# Minibinder mutations against Arabidopsis 2-ODD-C23.2

The target was homoarginine-6-hydroxylase 2-ODD-C23.2 from Arabidopsis thaliana.

Target sequence: MVIYHRKVVFTYVRAKRFYHFLNIEMVTDFKSLLPVIDISPLLAKCDDFDMAEDAGVVEVVGKLDRACRDVGFFYVIGHGISDDLINKVKEMTHQFFELPYEEKLKIKITPTAGYRGYQRIGVNFTSGKQDMHEAIDCYREFKQGKHGDIGKVLEGPNQWPGNPQEYKDLMEKYIKLCTDLSRNILRGISLALGGSPYEFEGKMLRDPFWVMRIIGYPGVNQENVIGCGAHTDYGLLTLINQDDDKTALQVKNVDGDWIPAIPIPGSFICNIGDMLTILSNGVYQSTLHKVINNSPKYRVCVAFFYETNFEAEVEPLDIFKEKHPRKETSQVAKRVVYGQHLINKVLTTFANLVENS

Starting binder sequence: DERVKRLIEYAELLLKEAEELIKNGDLEEAIKAAEWLLLEVKYLIFLARMLMEQGDLEAARRLLQLATELINLAQEIVDLALKLNPDSEEAKRLLEEVKKLIDRLEQLLEEIKN

The two are predicted to dock like this:
């Protein structure tokens, strides 16, 4: 009965604190927990000439290597972004999604708006299944003509909510901080792969494109509502800022099991994407993840995607081919054009939005 | 090796691109190119130190000489930017970085002599 009791107590319900008092092993599945990495030693030295030799950096790099080889997801703490800013991003996002539908539609996605803006609940599908969320899609802004005919469809400014009034300024500050944080984490990942700190800052990577999805998941009164179907992320690195009191993100581990990504206050959840898999010559694998909502409360998630340069033709880096030559490359060795893929995805997503409206 | 050759080719491309941006008067893009020149300098320094540890002092010297060319152009861009806009925080930051990198390069070139 002891084993039976412990399994009943440990559910995503978190269960009742009552069950915690009855069971000293409330968190009974440590093997299903994602790594927690304090990156403050990395950040303290990431601009130093001798960062690769610093003992604190070496320790963080080892943790990054193990996390990226294993599950490809980890919590980041010691990141230097204030709790106030992280929380205000979520609070203002809650305020926007609480507005009447007609107000949210003022910034709806259109071709004229560069495919930037608001999407209503229920128009997105992943692998043929409806995703129960609403979102704002944002992309890096660039000068007209910079990316030729391919980039033309994404030209123009992001459509930021006017209510709350400070939303744009807050999010632009947040995006800059996330961009800098992602770059610094990638310096650690570059060292973990056996390169210089700067392998992800070369010609095709030094001026990264970014994508941001600002996502709202409606509360549900039933179990296992699909908020976002299973997928991998396309870029290099994702930073996830989510509500702290609701567990909905699930990650597929190397054993093929879905494990919960329990929110840790003040952390980012960080994961690697498909372009990092290619660039690393397959040493690090992007990870399937999904959002399954069981909460009656509304949940916000702000996902920042750090990408390659828009024009990048992505292939394994020579240094990682040399250092890690055995990775089977059944489709990884193929050259991938990032900007073309992004535009194809944007146009396909919008066509599906129109069809399902 | 092939990585050193690729780095030299990339550095020469950055020099050419930065020179064209200055020539065309596109200062904002030239400042961005200066930032990328300094990033390439950091990578050249990293690789030169590895070559020095391996005893390949001739290759290390060649990389440090190339890094000096990149720094000189970056400094020219930053000096022009500060002349045109003394309050530019980006140009001020890059100037401090240029000074640090010059000092580091001089140190490494002196170490090769010994």
């Amino acid at each position: 009965m002891v084993i039976y009791h412990r399994k009943v107590v440990f559910t995503y319900v978190r269960a009742k604190r009552f069950y915690h008092f009855l069971n000293i092993e409330m968190v009974t599945d440590f093997k299903s927990l994602l790594p927690v990495i304090d990156i403050s030693p990395l950040l303290a030295k990431c601009d130093d000439f001798d960062m690769a030799e610093d003992a604190g950096v070496v320790e963080v790099v080892g943790k990054l290597d193990r996390a990226c080889r294993d599950v490809g997801f980890f919590y980041v703490i010691g990141h230097g972004i204030s709790d106030d800013l992280i929380n205000k991003v979520k609070e203002m996002t809650h305020q926007f999604f609480e507005l009447p539908y007609e107000e949210k539609l003022k910034i709806k996605i259109t071709p004229t708006a560069g495919y930037r803006g608001y999407q209503r609940i229920g128009v997105n599908f992943t692998s043929g299944k409806q995703d129960m969320h609403e979102a704002i899609d944002c992309y890096r802004e660039f000068k007209q003509g910079k990316h030729g005919d391919i980039g033309k469809v994404l030209e123009g400014p992001n459509q930021w909510p006017g209510n709350p009034q400070e939303y744009k300024d807050l999010m632009e500050k947040y995006i800059k901080l996330c961009t800098d944080l992602s770059r610094n984490i990638l310096r650690g990942i570059s060292l973990a792969l056996g390169g210089s700190p700067y392998e992800f800052e070369g010609k095709m990577l030094r001026d990264p494109f970014w994508v941001m999805r600002i996502i709202g998941y409606p509360g549900v009164n039933q179990e296992n509502v699909i908020g976002c179907g299973a997928h991998t992320d396309y870029g290099l690195l994702t930073l996830i800022n989510q509500d702290d009191d609701k567990t909905a993100l699930q990650v597929k581990n190397v054993d093929g099991d879905w494990i919960p990504a329990i929110p840790i206050p003040g952390s980012f959840i960080c994961n690697i994407g498909d372009m990092l898999t290619i660039l690393s010559n397959g040493v690090y694998q992007s990870t399937l993840h999904k959002v399954i909502n069981n909460s009656p409360k509304y949940r916000v998630c702000v996902a920042f995607f750090y990408e390659t340069n828009f024009e990048a033709e992505v292939e394994p880096l020579d240094i990682f081919k040399e250092k890690h030559p055995r990775k089977e490359t059944s489709q990884v060795a193929k050259r991938v054009v990032y900007g073309q893929h992004l535009i194809n995805k944007v146009l396909t997503t919008f066509a599906n939005l129109v069809e399902n409206s | 090796d092939e990585r050193v050759k690729r780095l030299i080719e990339y550095a020469e491309l950055l020099l050419k691109e930065a020179e064209e941006l200055i020539k065309n008067g596109d200062l904002e893009e030239a400042i961005k190119a200066a930032e990328w020149l300094l990033l390439e300098v950091k990578y050249l320094i990293f690789l030169a130190r590895m070559l020095m540890e391996q005893g390949d002092l001739e290759a290390a010297r060649r990389l440090l000489q190339l890094a000096t060319e990149l720094i000189n152009l970056a400094q020219e861009i930053v000096d022009l930017a500060l002349k045109l806009n003394p309050d530019s925080e980006e140009a001020k930051r890059l100037l401090e970085e240029v000074k640090k990198l010059i000092d580091r390069l001089e140190q490494l070139l002196e170490e090769i002599k010994n």

All structures and effects on binding described here were computed, not measured.

1. R6→K, in helix 1 of the binder, left the ranking about where it was. Arginine had formed a salt bridge with target D318, and lysine kept it, suggesting that either positive side chain could serve here. The starting design remained the parent.

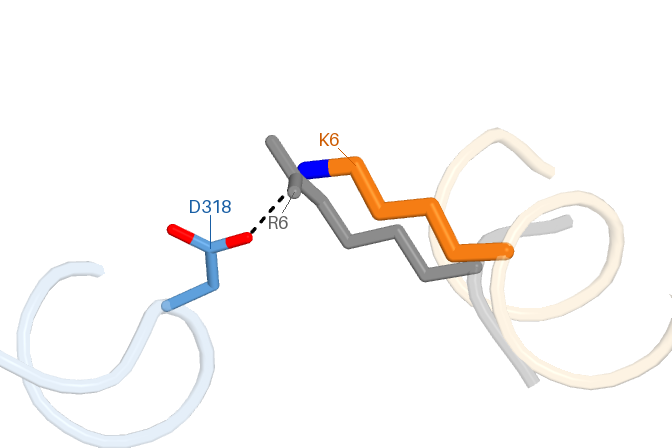
R6→K beside target D318, with the old side chain in gray, the new one in orange and the target in blue. Each close-up shows one of several predicted models, with close polar atoms joined by dashes; a bond that most other predictions lack is treated as absent in the text.

2. With Y10→L, L13→E and A30→L, the mutant ranked lower and was dropped. In helix 1, L10 still lay against target K203 but lost the tyrosine's packing and hydrogen bond with target R206. E13 replaced leucine's packing on K203 with a salt bridge, while position 30 in helix 2 had no steady target contact in either form. The loss at R206 may have outweighed the new charge pair, though the mutations were not separated.

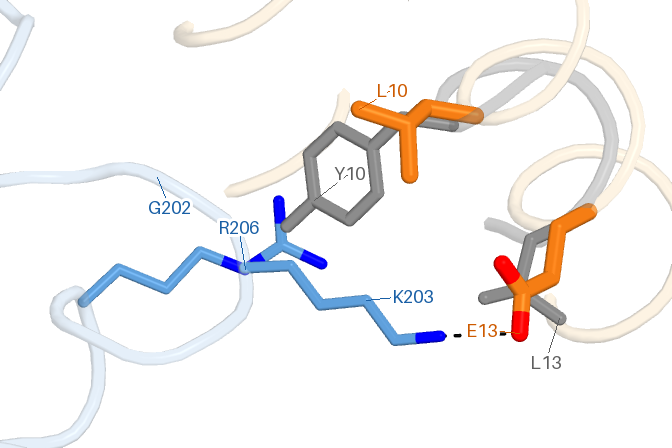
Y10→L and L13→E with target G202, K203 and R206.

3. Y10→R made the modelled interaction slightly weaker and was not kept. The tyrosine had engaged target K203 and R206, whereas arginine found no lasting partner near these positive residues. Binder R3 and R6 also lost their contacts with target I319 and D318, respectively.

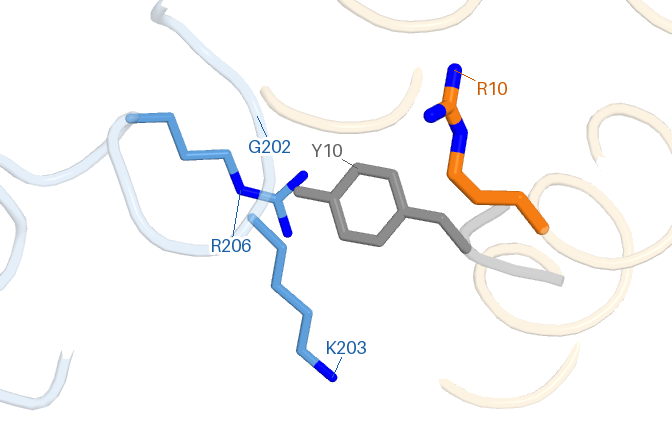
Y10→R near target G202, K203 and R206.

4. E19→K and L80→A together had little effect on predicted affinity, so the parent stayed. Neither position, in helices 1 and 3, contacted the target consistently before or after. Elsewhere, binder R49 gained packing on target D50, while other contacts lapsed, including the salt bridge from binder R6 to target D318.

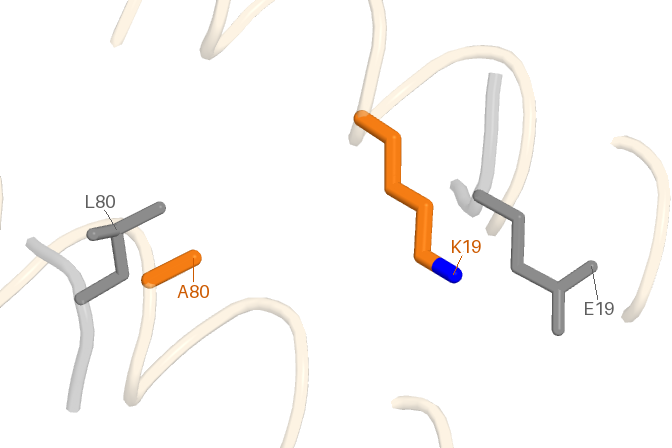
E19→K and L80→A, with the old binder overlaid on the new pose and no target residue close enough to draw.

5. L13→E with E40→D was expected to enhance affinity, and this mutant became the parent. L13 had only rested against target K203, but glutamate paired with its positive charge, this time with binder Y10 in place. In helix 2, the shorter D40 formed a salt bridge to target R206 where E40 had no steady partner. Both acids suited this basic patch, although binder Y43 lost contact with target E199.

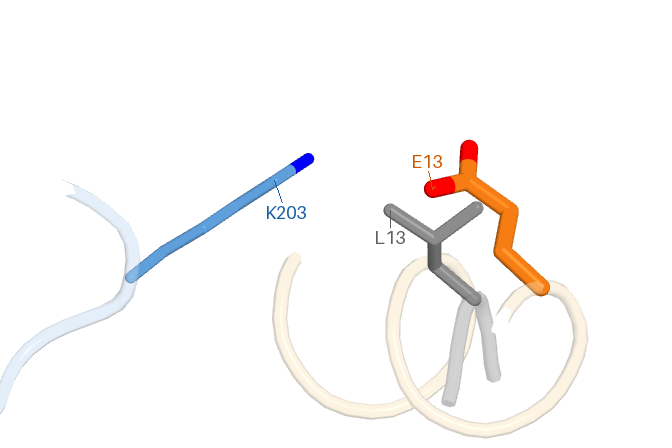
L13→E beside target K203, with the old binder overlaid on the new pose.

6. After L39→N and R104→Y, the modelled interface deteriorated sharply, and both were discarded. L39 in helix 2 had packed against target Y198 and E201; the polar asparagine offered only a hydrogen bond to E201. In helix 4, Y104 still touched target F49 but could not keep arginine's salt bridge with target D50. The bridges from binder R49 to target D50 and binder D40 to target R206 also disappeared. Lost nonpolar packing and lost charge pairing were both plausible causes.

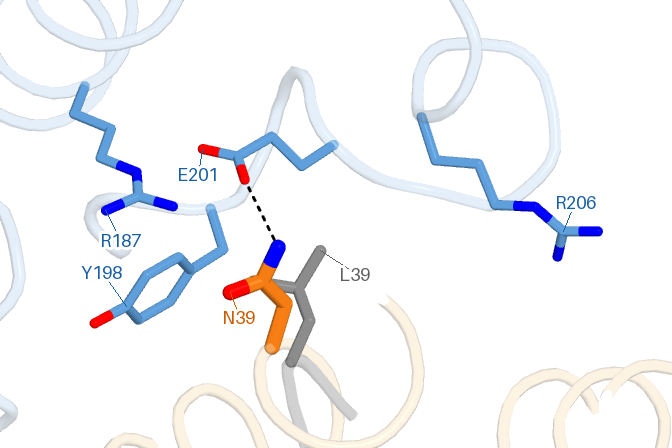
L39→N among target R187, Y198, E201 and R206.

7. The mutant combining Y10→A, A30→L, D40→E and L47→E ranked higher and became the parent. Its contacts did not readily explain why. A10 gave up the packing on target K203 and R206, E40 lost the bridge to R206, and L30 had no steady target contact. E47 in helix 2 even put a negative charge near target E199. On the other hand, binder E13 gained packing on K203, and binder Y43 recovered its hydrogen bond to E199.

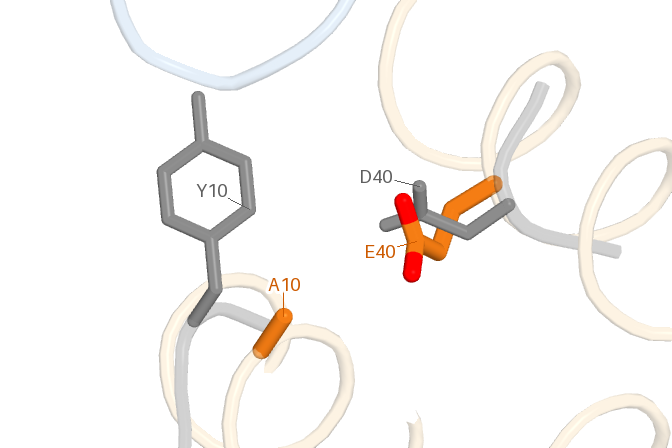
Y10→A and D40→E, with the old binder overlaid on the new pose and no target residue near enough to show.

8. R3→A, L30→A and E47→Y were together expected to hurt binding, and the parent was retained. Shortening R3 in helix 1 removed its salt bridge to target E199 and its packing on target I319. Y47 looked locally favorable, replacing the like-charge approach to E199 with a hydrogen bond and lying against target S196 and I319. The cost may therefore have come from position 3 or, indirectly, from position 30, which stayed off the target.

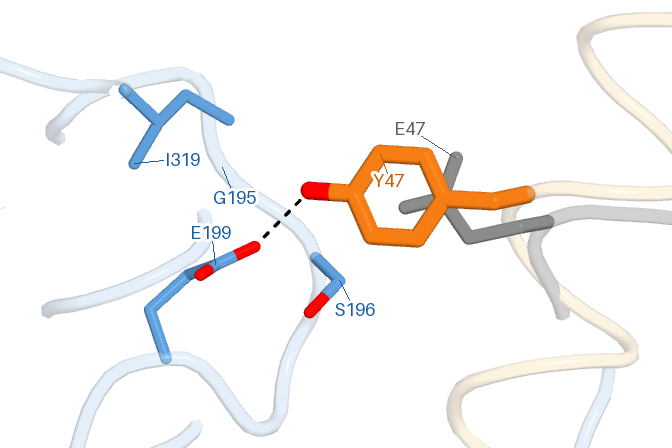
E47→Y with target G195, S196, E199 and I319.

9. A10→R, L30→A and E47→A made the modelled interaction much weaker and were not adopted. None of the new side chains held a target contact. A47 removed the negative charge near target E199, but binder R3 left E199 and I319 for target E322, and binder E13 lost its packing on target K203. As in mutant 8, the decline accompanied the removal of L30.

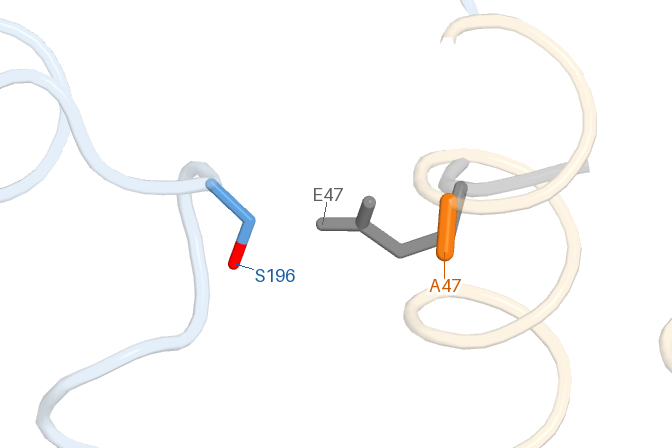
E47→A near target S196.

10. R104→I ranked about level with the parent, which was kept. In this background arginine's only steady contact was packing against target F49, and isoleucine preserved it. A nonpolar surface against that ring appeared sufficient, with no clear need for the charge.

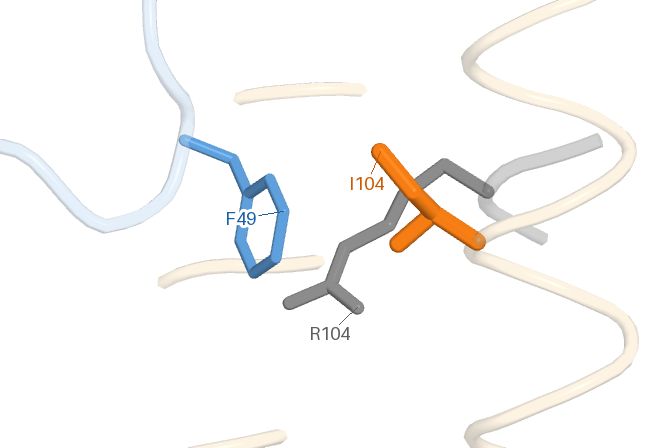
R104→I beside target F49.

11. E40→D alone was expected to leave affinity essentially unchanged and was not carried forward. Aspartate again made the salt bridge to target R206 that glutamate lacked, but bridges from binder R3 to target E199 and binder D26 to target K143 were lost. The lack of a net gain hinted that L13→E had mattered more in mutant 5, although the backgrounds differed.

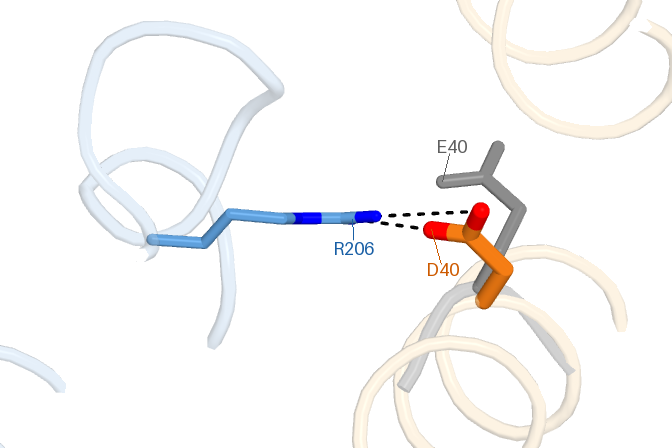
E40→D beside target R206.

12. With A10→L, L30→A and E47→L, the mutant ranked far lower and was set aside. L10 gained packing on target K203 as binder E13 lost its own. L47 made no steady contact, and binder R3 lost its bridge to target E199. Mutants 8, 9 and 12 all shared L30→A, so leucine may have supported the binder's fold or helix placement, but that mutation was never tested alone.

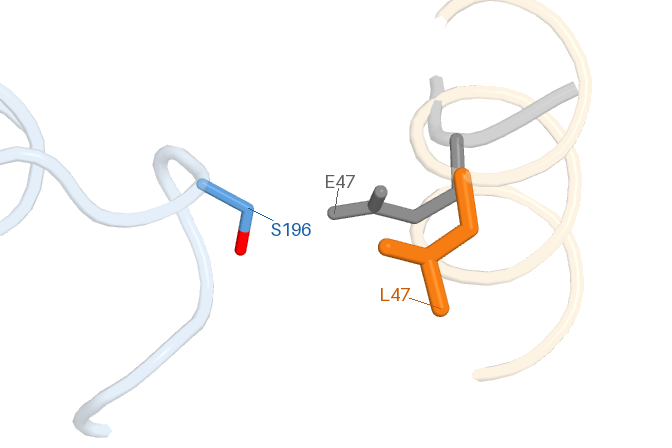
E47→L near target S196.

13. D1→S slightly improved the modelled interface, giving a new parent. Neither residue at the binder's N-terminus had a lasting contact with the target. A salt bridge appeared between binder K32 and target D207, but its connection to the mutation was unclear.

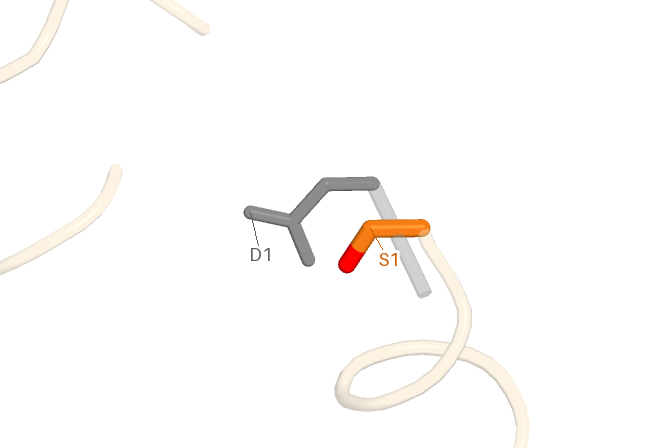
D1→S, with no target residue close enough to draw.

14. S1→D and L101→A were expected to help binding slightly, and both were carried forward. Position 1 returned to aspartate, still off the target, leaving L101→A as the only difference from mutant 7. Alanine in helix 4 kept leucine's contact with target F49. Binder K42 and I45 now reached that ring too, and K42 hydrogen-bonded to the backbone of target D47. The smaller side chain may have let this target loop settle against helix 2.

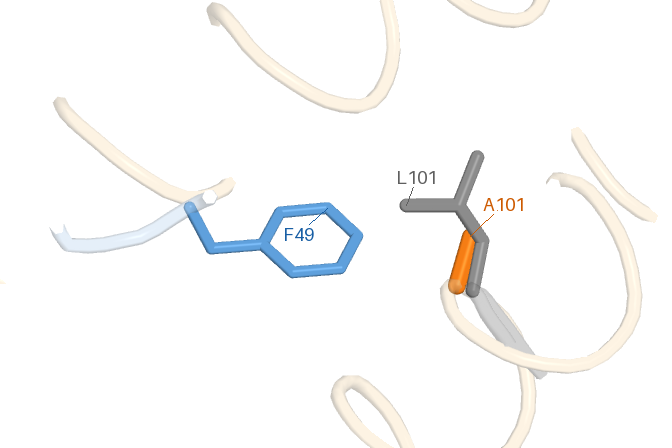
L101→A beside target F49.

15. The modelled interaction got stronger with E19→K, L39→I and E47→Y, and this mutant became the parent. Y47 exchanged an acid near target E199 for a hydrogen bond to it, and also lay against target S196 and hydrogen-bonded to its backbone. I39 preserved leucine's packing on target Y198 and E201, while K19 stayed off the target. Binder L14 and W36 gained contacts with target R206. Tyrosine, here alongside R3 and L30 unlike in mutant 8, offered a plausible explanation, but its share was not isolated.

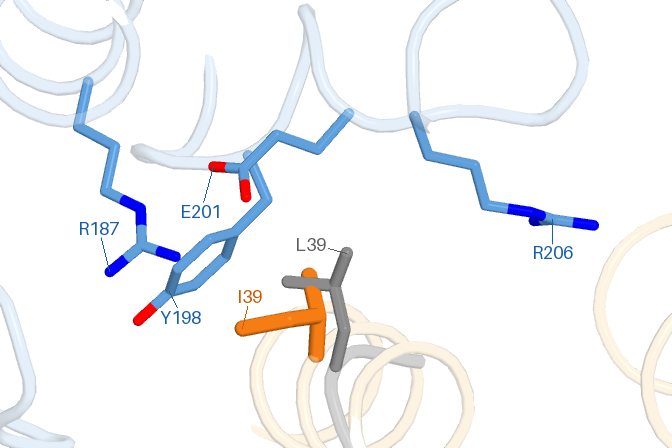
L39→I among target R187, Y198, E201 and R206.

16. E9→R and A10→R barely moved the ranking, and the parent stayed. R9 in helix 1, like the glutamate before it, had no steady partner. Unlike alanine, R10 reached the target, hydrogen-bonding to the backbone of Y198 and E201 and touching G202. Its charge lay near target R206, however, and binder Y43 lost its hold on target E199, so gains and losses may have cancelled.

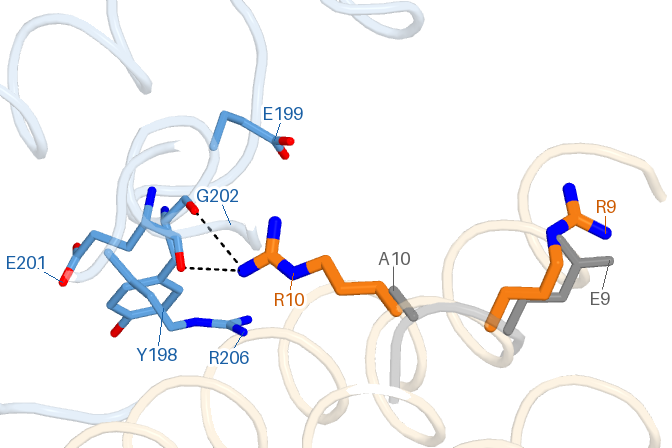
A10→R and E9→R with target Y198, E199, E201, G202 and R206.

17. A33→M and I45→F, both in helix 2, left the modelled interaction about as strong as before and were not kept. Position 33 remained without a steady target contact. F45 lay against target F49 as isoleucine had, while binder K100 gained contact with that ring and binder A101 lost it. The extra bulk seemed only to redistribute the packing.

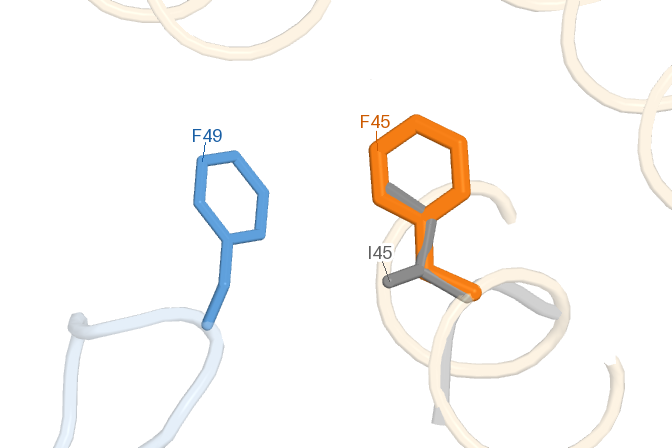
I45→F beside target F49.

18. D1→S, A10→R and E40→D were together expected neither to help nor to hurt, so the parent was unchanged. R10 again reached the backbone of target Y198 and E201 and touched target G202. S1 stayed off the target, and position 40 went from grazing target R206 to grazing E201. Binder E13, L14 and Y43 each lost some packing, which may have offset the new hydrogen bonds.

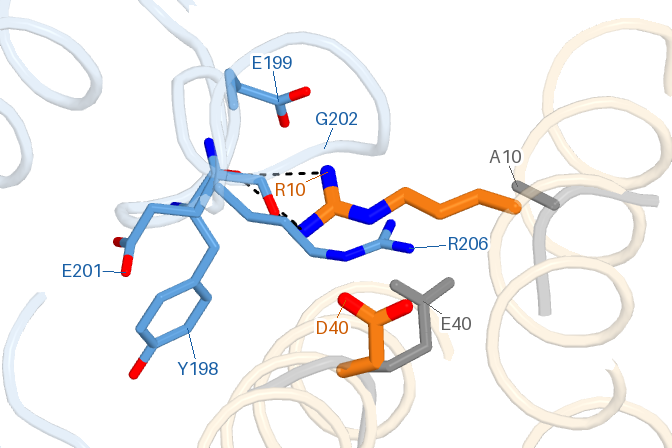
A10→R and E40→D with target Y198, E199, E201, G202 and R206.

Mutant 15 was the best design overall. It ranked far higher than the start and had a confidently predicted interface. Its net mutations were Y10→A, L13→E, E19→K, A30→L, L39→I, L47→Y and L101→A.

Final binder sequence: DERVKRLIEAAEELLKEAKELIKNGDLEELIKAAEWLLIEVKYLIFYARMLMEQGDLEAARRLLQLATELINLAQEIVDLALKLNPDSEEAKRLLEEVKKAIDRLEQLLEEIKN

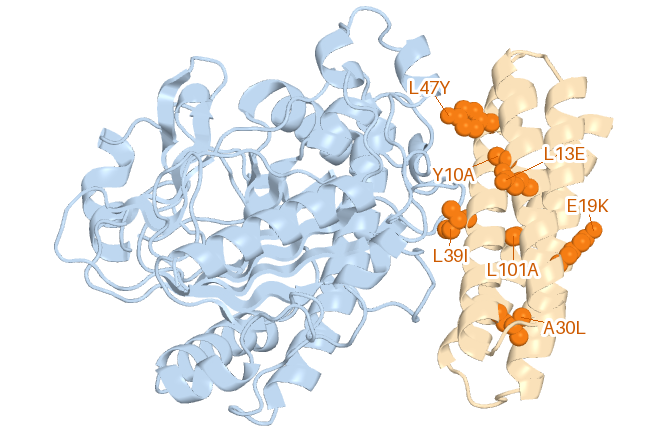
The final complex, with the target in pale blue, the binder in pale orange and side chains that differ from the start as orange spheres.

Against this target, the predictions favored a binder with aromatic and nonpolar side chains along helix 2. Binder W36 lay on target R206 and D207, leucine or isoleucine at 39 on target Y198 and E201, and binder Y43, F46 and Y47 along target S196 to E199, with the tyrosines adding hydrogen bonds. Target F49 was best accommodated by a small residue at binder position 101, while positions 45 and 104 accepted different side chains that kept the packing.

Around this core, the favored designs matched the target's charges. Binder E13 and E17 met target K203 and R206, and binder D26 and E29 met target K143. Binder R3 and R6 faced the target's acidic D318 and E322 patch, binder K32 paired with target D207, and binder R49 with target D50 and E53.

The predictions also favored keeping binder L30, although it made no steady target contact. They argued against alanine at 3 or 30 and against asparagine at 39 combined with tyrosine at 104, though all of this evidence came from combined mutations. Adding a salt bridge at 40 or backbone hydrogen bonds at 10 brought no predicted gain when other contacts were lost in exchange.